# Mutating a minibinder against a VRR-NUC domain-containing protein

The target is a VRR-NUC domain-containing protein from an unclassified Rathayibacter, possibly just one domain of it.

Target sequence: MAAIQQVPNLTVAEYNLLRAKQTTEAGLQREVIARAELRRWMSYHTHDSRRSNPGYPDLHLVHPGAGLSLFLELKTHTGRVRPEQRTWIDALRATGHRAYLVRPLDLFEGTVDHLLDPRNAATWPGETA

Starting minibinder: DEDDDDDEDMEYFKRIMAILMKALARELRYGASKEDEEEAERLFRRFFELVEEGEDDDDFEEEVDELIDEMLQLIFRLRARRERRRRRR

Backbone model:
């Protein structure tokens, strides 16, 4: 349970991994939304997946000031992408939308902050064309 | 190529493993028993097996979690031994 309290001298990378293992999808969502709101993104999330089409992304972020839209699928550190989620992500990408998978290491190692900075729109990772 | 639907999941798993393999390799250089080296070799082989098998439903996620825990346990055990050795100086 409290394994972190007994670990000697963690590196930053080890610490981030341990945090990632302990991060729930709900916790990840909360952190991503908080960071997005600090950067003036508006957010919508699908809280009850039973009432949504299967696989639709968890989070839609809109930055009115920059004219940007971003879809995020959130997973725990070992959570895999389900086929219906892949279908939606691929379809969104194929129709010109920016859709990404986000996991806890992305939060702790700076990828989320990179995605949420509207000045980085041309360099968004994993997105081509 | 063969696992294109799972490429993003597998890339994330590989990022986790790179962190662990680097940390383990560092600790092994500070002195490890033959038993520790054999355990490390087993864990590395298990990693490559998981990469080759790709995802299965519950088995992949559980096996990845177990592998991460086992690698962390070995790393921390070796580090604790190194820290005790350092204190004696």
């Amino acid at each position: 349970m409290a394994a972190i309290q007994q670990v000697p001298n963690l590196t930053v990378a080890e610490y981030n991994l341990l945090r990632a293992k302990q991060t729930t999808e709900a916790g990840l969502q909360r952190e991503v939304i908080a960071r997005a709101e600090l950067r003036r993104w508006m957010s919508y999330h699908t809280h009850d997946s039973r009432r949504s089409n299967p696989g639709y992304p968890d989070l839609h972020l809109v930055h009115p000031g920059a004219g940007l839209s971003l879809f995020l699928e959130l997973k725990t550190h070992t959570g895999r992408v389900r086929p219906e989620q892949r279908t939606w992500i691929d379809a969104l990408r194929a129709t010109g939308h920016r859709a990404y998978l986000v996991r806890p290491l992305d939060l702790f190692e700076g990828t989320v902050d990179h995605l949420l900075d509207p000045r980085n729109a041309a360099t968004w990772p994993g997105e081509t064309a | 190529d063969e696992d294109d639907d799972d490429d993003e999941d597998m890339e994330y798993f590989k990022r986790i493993m790179a962190i662990l393999m680097k940390a383990l390799a560092r600790e092994l250089r500070y002195g490890a028993s033959k038993e520790d080296e054999e355990e490390a070799e087993r864990l590395f082989r298990r990693f490559f097996e998981l990469v080759e098998e790709g995802e299965d439903d519950d088995d992949f996620e559980e096996e990845v979690d177990e592998l991460i825990d086992e690698m962390l346990q070995l790393i921390f055990r070796l580090r604790a031994r190194r820290e005790r050795r350092r204190r004696r100086r």

Nothing here was tested at the bench: every structure and every effect on binding is a model's prediction.

## D56→E/E83→L

With D56→E/E83→L on the binder, predicted binding goes up from the starting design. Position 56, in helix 2, only grazes target R80 with either acid. In helix 3, E83 hydrogen-bonds to target N9, which leucine hardly reaches. That bond seems dispensable, but the contacts don't explain the gain. Both mutations are carried forward.

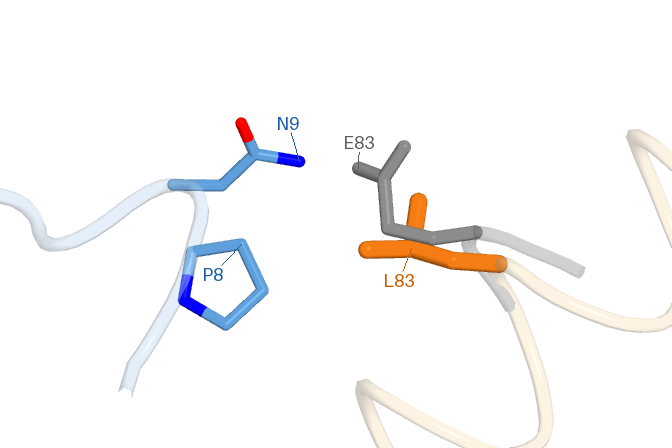
E83→L beside target P8 and N9, with the old side chain gray, the new one orange and the target's residues blue. In every panel, a dashed line is a polar contact in that particular model; the text counts only contacts that most of the models share.

## E55→Y/F60→L

If E55→Y/F60→L is introduced, predicted binding hardly changes, and the best design so far stands. Tyrosine at 55, in helix 2, still packs and makes a backbone hydrogen bond with target R80, but gives up the salt bridge to target R86. In helix 3, leucine loses the contact F60 has with that same R80. A new salt bridge from binder D58 to target R80 may compensate.

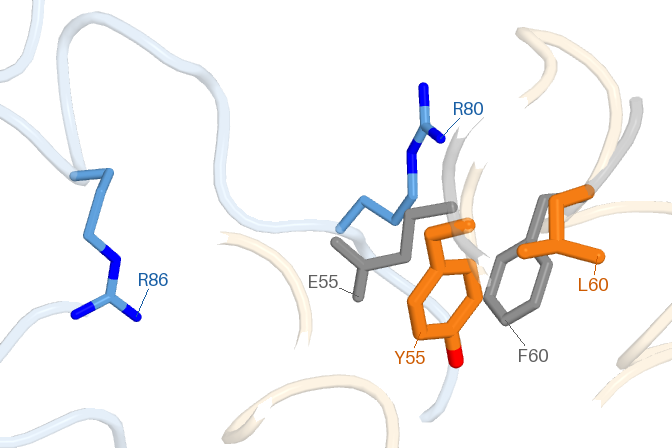
E55→Y/F60→L with target R80 and R86.

## D65→Y/L83→I

The mutant D65→Y/L83→I brings a large loss of predicted affinity, with no reliable pose. Binder D65, in helix 3, pairs with target K21 and hydrogen-bonds to target H77, while L83 just brushes target N9. I suspect position 65, where a bulky neutral ring replaces a small acid facing a lysine.

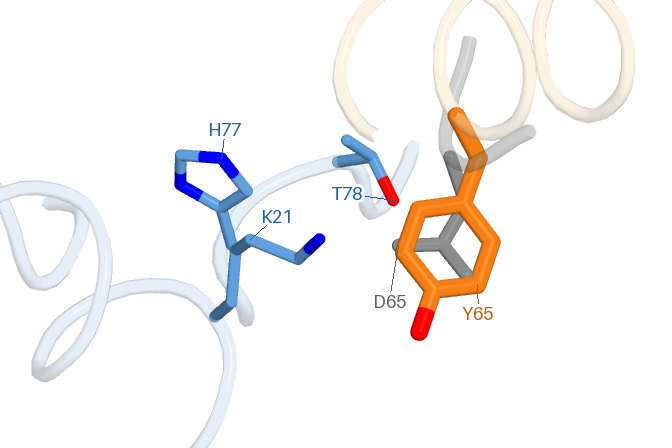
D65→Y near target K21, H77 and T78.

## E61→S/L72→Y

For E61→S/L72→Y, predicted binding deteriorates sharply relative to the best design so far. Binder E61 lies along the target's T78–R80 loop, engaging both the backbone and the charge of R80. Serine still touches R80 and bonds to the T78 backbone, but loses the salt bridge.

Further along helix 3, tyrosine at 72 trades leucine's packing on target K21 for target L17 and L18, plus hydrogen bonds to the backbone of E14 and L18. Meanwhile binder D65, I68 and F76 lose contacts with target H77, K21 and L18, respectively. The helix may be seated less well despite its new bonds.

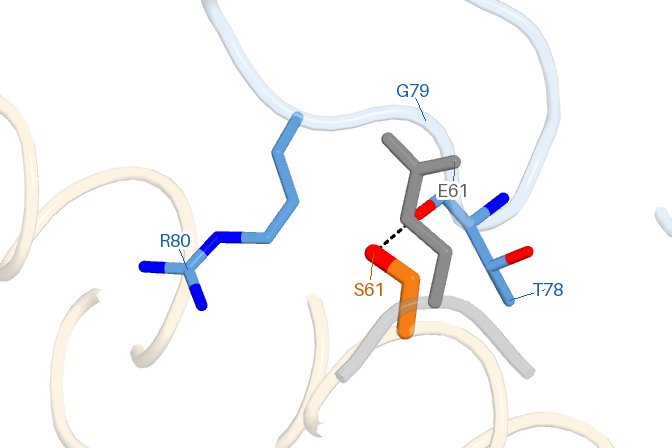
E61→S against target T78, G79 and R80.

## F13→L/E55→S

F13→L/E55→S leaves predicted binding about level, so it is not kept. Neither side chain at 13, in helix 1, touches the target consistently. Serine at 55 retains only the backbone hydrogen bond to target R80. As with tyrosine, losing the salt bridge to target R86 seems to cost little.

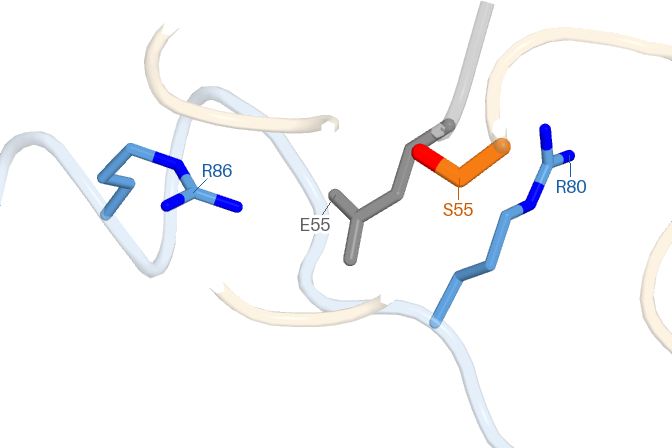
E55→S with target R80 and R86.

## Y12→Q/I16→T

If Y12→Q/I16→T goes in, the prediction is severe impairment, and the binder's placement becomes uncertain. In helix 1, Y12 rests against target H77, R103 and L105 and hydrogen-bonds to the L105 backbone, while I16 packs on target L17. Both replacements are smaller and more polar, which probably strips nonpolar surface from this patch.

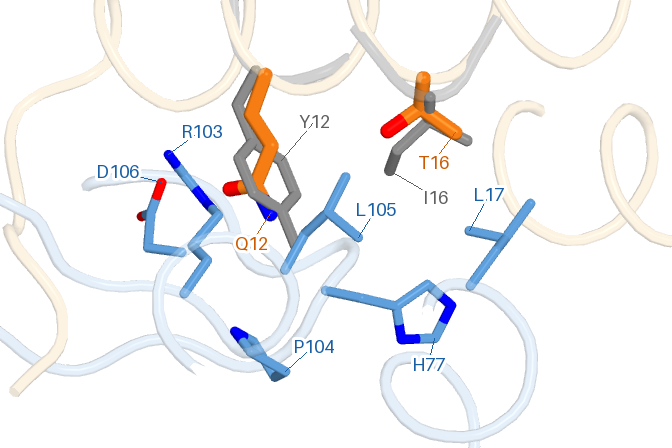
Y12→Q/I16→T laid onto the earlier design's pose, with target L17, H77 and R103 to D106.

## D9→K/Y12→F/A23→M

The mutant D9→K/Y12→F/A23→M loses much of its predicted affinity and has no convincing pose. All are in helix 1. Binder D9 forms salt bridges with target R86 and R103 and bonds to the V81 backbone, so lysine puts a positive charge among arginines. Phenylalanine at 12 keeps the ring but lacks the hydroxyl, and methionine adds bulk where A23 skims target E14. The charge reversal is an obvious suspect, but it isn't tested alone.

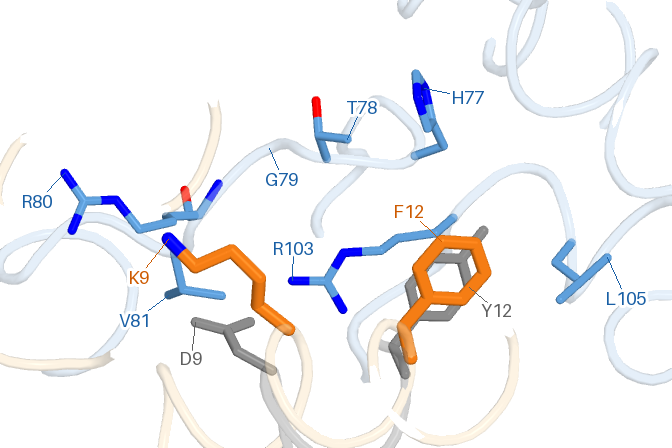
Y12→F/D9→K laid onto the earlier design's pose, with target H77 to V81, R103 and L105.

## D9→E/R79→Y

With D9→E/R79→Y, predicted binding falls far below the best design so far, again without a dependable pose. Glutamate preserves the charge at 9, though its extra length may not fit beside target V81. In helix 3, tyrosine removes the charge of R79, which pairs with target E14 and also bonds to the backbone of target N9. Either could be responsible.

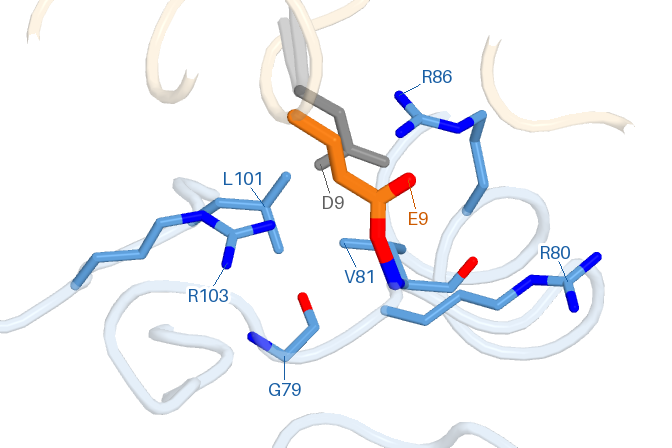
D9→E among target G79, R80, V81, R86, L101 and R103.

## I19→Y/E55→T

I19→Y/E55→T sends predicted binding steeply down. Binder I19, in helix 1, packs on target A13. Tyrosine keeps that contact and hydrogen-bonds to target E109, but binder R15 loses its salt bridge to E109, and binder L72 comes off target K21. Threonine at 55 keeps the backbone bond to target R80, just as the tolerated serine does. The likelier cause is therefore the tyrosine disturbing its neighbors.

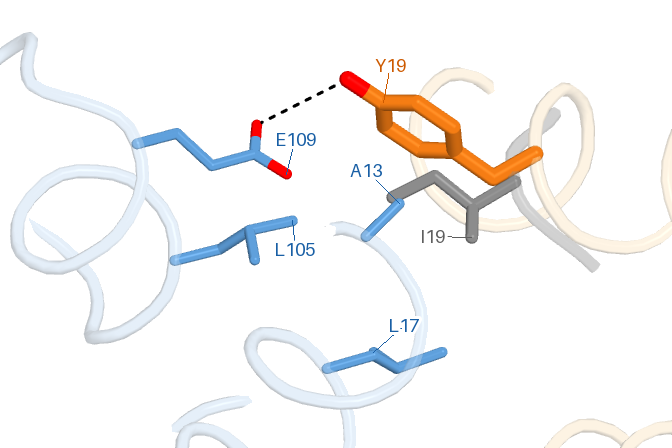
I19→Y with target A13, L17, L105 and E109.

## F13→K/R15→Y

Introducing F13→K/R15→Y badly impairs predicted binding and leaves the pose unresolved. Binder F13 has no lasting target contact, whereas R15, also in helix 1, packs on target L105 and pairs with D106 and E109. Tyrosine cannot balance those acids, which plausibly explains the loss, though the lysine may contribute.

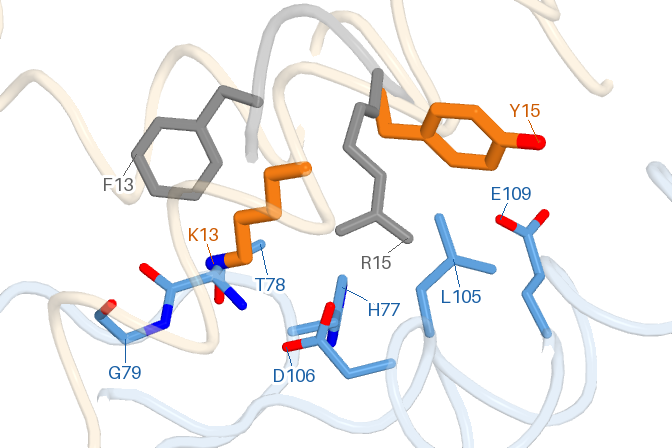
R15→Y/F13→K laid onto the earlier design's pose, with target H77 to G79, L105, D106 and E109.

## F13→Q/D57→E

The mutant F13→Q/D57→E gains predicted affinity and becomes the best design so far. Glutamine at 13 comes just within reach of target H77 and T78. In the loop before helix 3, D57 makes a backbone hydrogen bond with target R80, which glutamate here only grazes. Binder D9 also loses its bonds to target V81 and R103, so the contacts give no clear reason for the improvement.

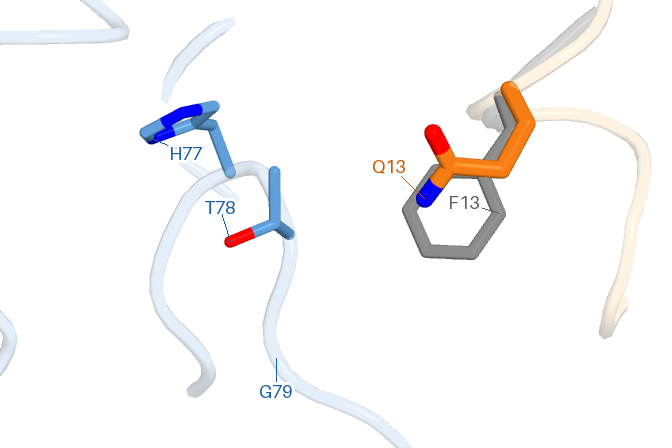
F13→Q beside target H77, T78 and G79.

## E11→N/L20→R

For E11→N/L20→R, predicted binding deteriorates greatly, and no trustworthy pose emerges. In helix 1, E11 makes no regular contact, but L20 packs on target L17. Arginine there would push a charge against a nonpolar side chain, with target K21 nearby, making it the more probable cause.

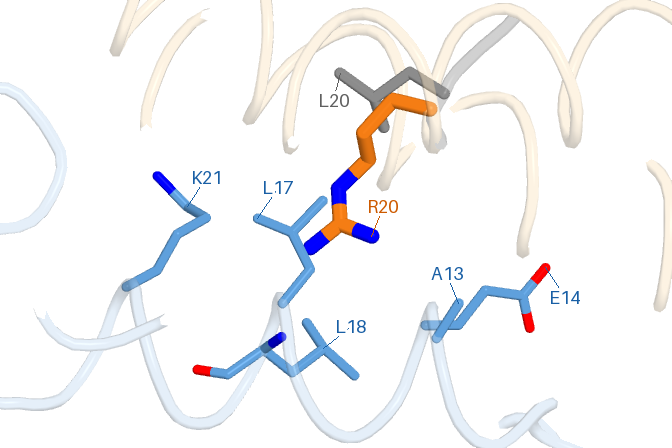
L20→R laid onto the earlier design's pose, with target A13, E14, L17, L18 and K21.

## R15→K/D65→M

R15→K/D65→M on the binder takes predicted binding far down, with the pose again in doubt. Lysine at 15 keeps the charge but may not span target D106 and E109 as arginine does. Methionine at 65 can neither pair with target K21 nor match aspartate's bond to H77. Every replacement tried at 15 or 65 accompanies a large loss, though always alongside another mutation.

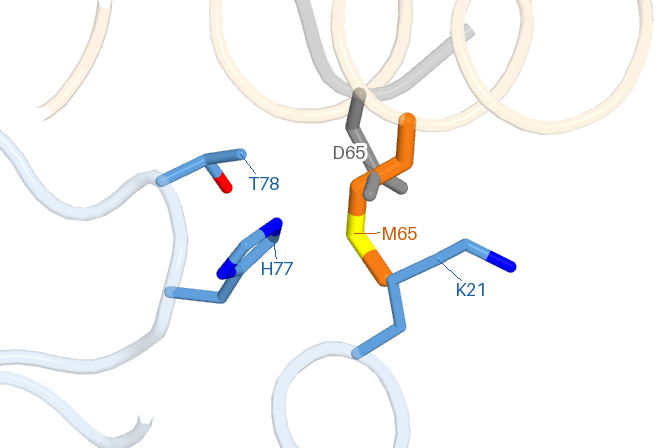
D65→M near target K21, H77 and T78.

## I16→V/I68→E/A80→R

If I16→V/I68→E/A80→R is introduced, predicted binding improves, and all three are carried forward. In helix 3, I68 merely packs on target K21. Glutamate forms a salt bridge with it and takes over the hydrogen bond to target H77 from binder D65. Valine at 16 still packs on target L17 and now on H77, which also gains a hydrogen bond from binder Y12. Position 80 stays peripheral, alanine grazing target Q5 and arginine Q6.

A better fit around target K21 and H77 is a reasonable explanation, though no single mutation can take the credit. Valine is about the size of the threonine tried earlier, so nonpolar character may matter more than bulk at 16.

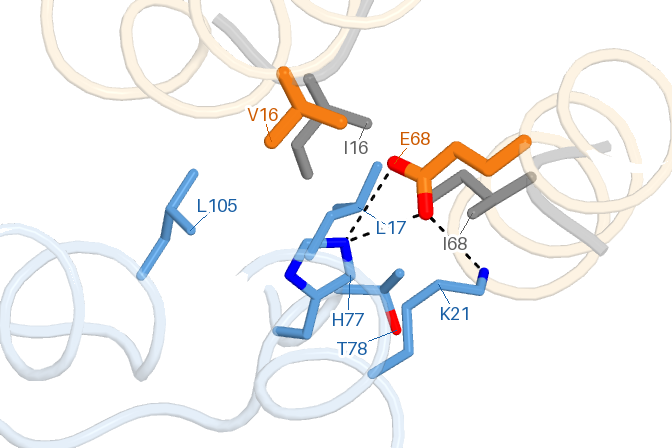
I68→E/I16→V with target L17, K21, H77, T78 and L105.

## D69→W/F76→G

The mutant D69→W/F76→G shows a loss of predicted affinity. In helix 3, tryptophan at 69 packs on target L18 and K21 but gives up the salt bridge to K21. Glycine at 76 removes the ring that covers target L10, only brushes V7 and P8, and tends to loosen helices. A new bond from binder R79 to the backbone of target P8 apparently cannot make up for this.

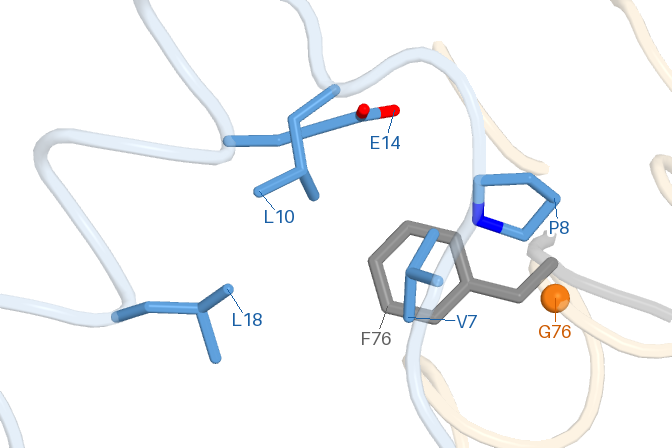
F76→G with target V7, P8, L10, E14 and L18.

## E8→P/E57→S

With E8→P/E57→S, predicted binding stays much the same, and the best design so far is retained. Binder E8, early in helix 1, pairs with target R86 and R93 and packs on L101, whereas proline only leans on R86. In the current pose, E57 makes a backbone hydrogen bond with target R80, and serine loses it. These contacts look useful but seem expendable.

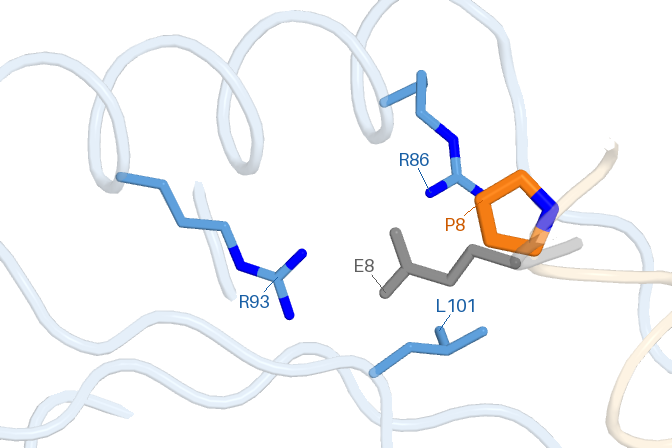
E8→P with target R86, R93 and L101.

## F60→I/D69→L

F60→I/D69→L lowers predicted binding. Isoleucine at 60 scarcely reaches target R80, and leucine at 69 touches target K21 without pairing with its charge. Binder E61 gains a salt bridge to R80 but loses contact with target G79, while binder D9 and E55 lose their bonds to target R86 and R80, respectively. Leucine at 60 is tolerated in an earlier mutant, and both mutants lacking D69 fare worse, so I lean toward the missing acid as the cause.

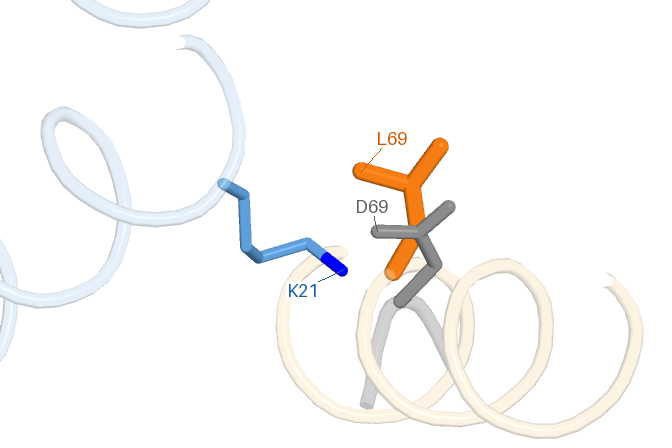
D69→L beside target K21.

## The final design

The best design overall carries F13→Q/I16→V/D56→E/D57→E/I68→E/A80→R/E83→L. It is predicted to bind far better than the starting design, and its interface is modelled with confidence.

Final sequence: DEDDDDDEDMEYQKRVMAILMKALARELRYGASKEDEEEAERLFRRFFELVEEGEEEDDFEEEVDELEDEMLQLIFRLRRRRLRRRRRR

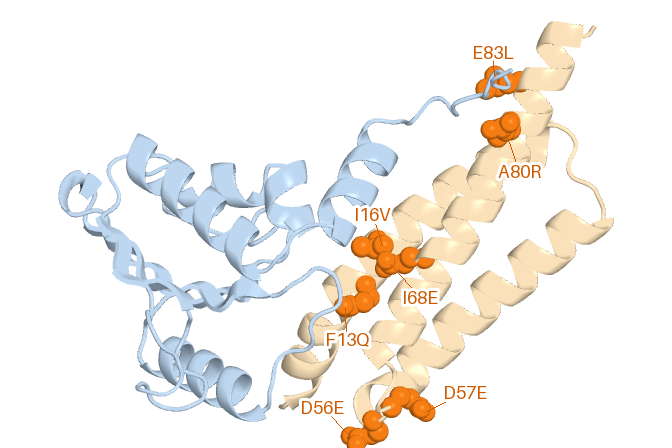
The whole final complex, with the target pale blue, the binder pale orange and the side chains that differ from the start as orange spheres.

## What this target wants from a binder

Binder helices 1 and 3 carry the interface. Since the mutations always come in groups, the preference at each position is an inference.

On helix 1, the predictions favor tyrosine at 12 against target H77 and L105, arginine at 15 facing target D106 and E109, and aspartate at 9 by target R86. They favor aliphatic side chains at 16, 19 and 20 over target A13 and L17.

On helix 3, they favor acids at 65, 68 and 69 around target K21 and H77, glutamate at 61 along the target's T78–R80 loop, and arginine at 79 for target E14. Leucine at 72 suits target L17 and K21, and phenylalanine at 76 covers target L10.

Binder positions 8, 13, 55, 57 and 60 each accept some substitutions. The predictions argue against polar or charged side chains facing target L17, neutral replacements for the acids around K21, and tyrosine at 19 or 72, where new hydrogen bonds come with the loss of established contacts.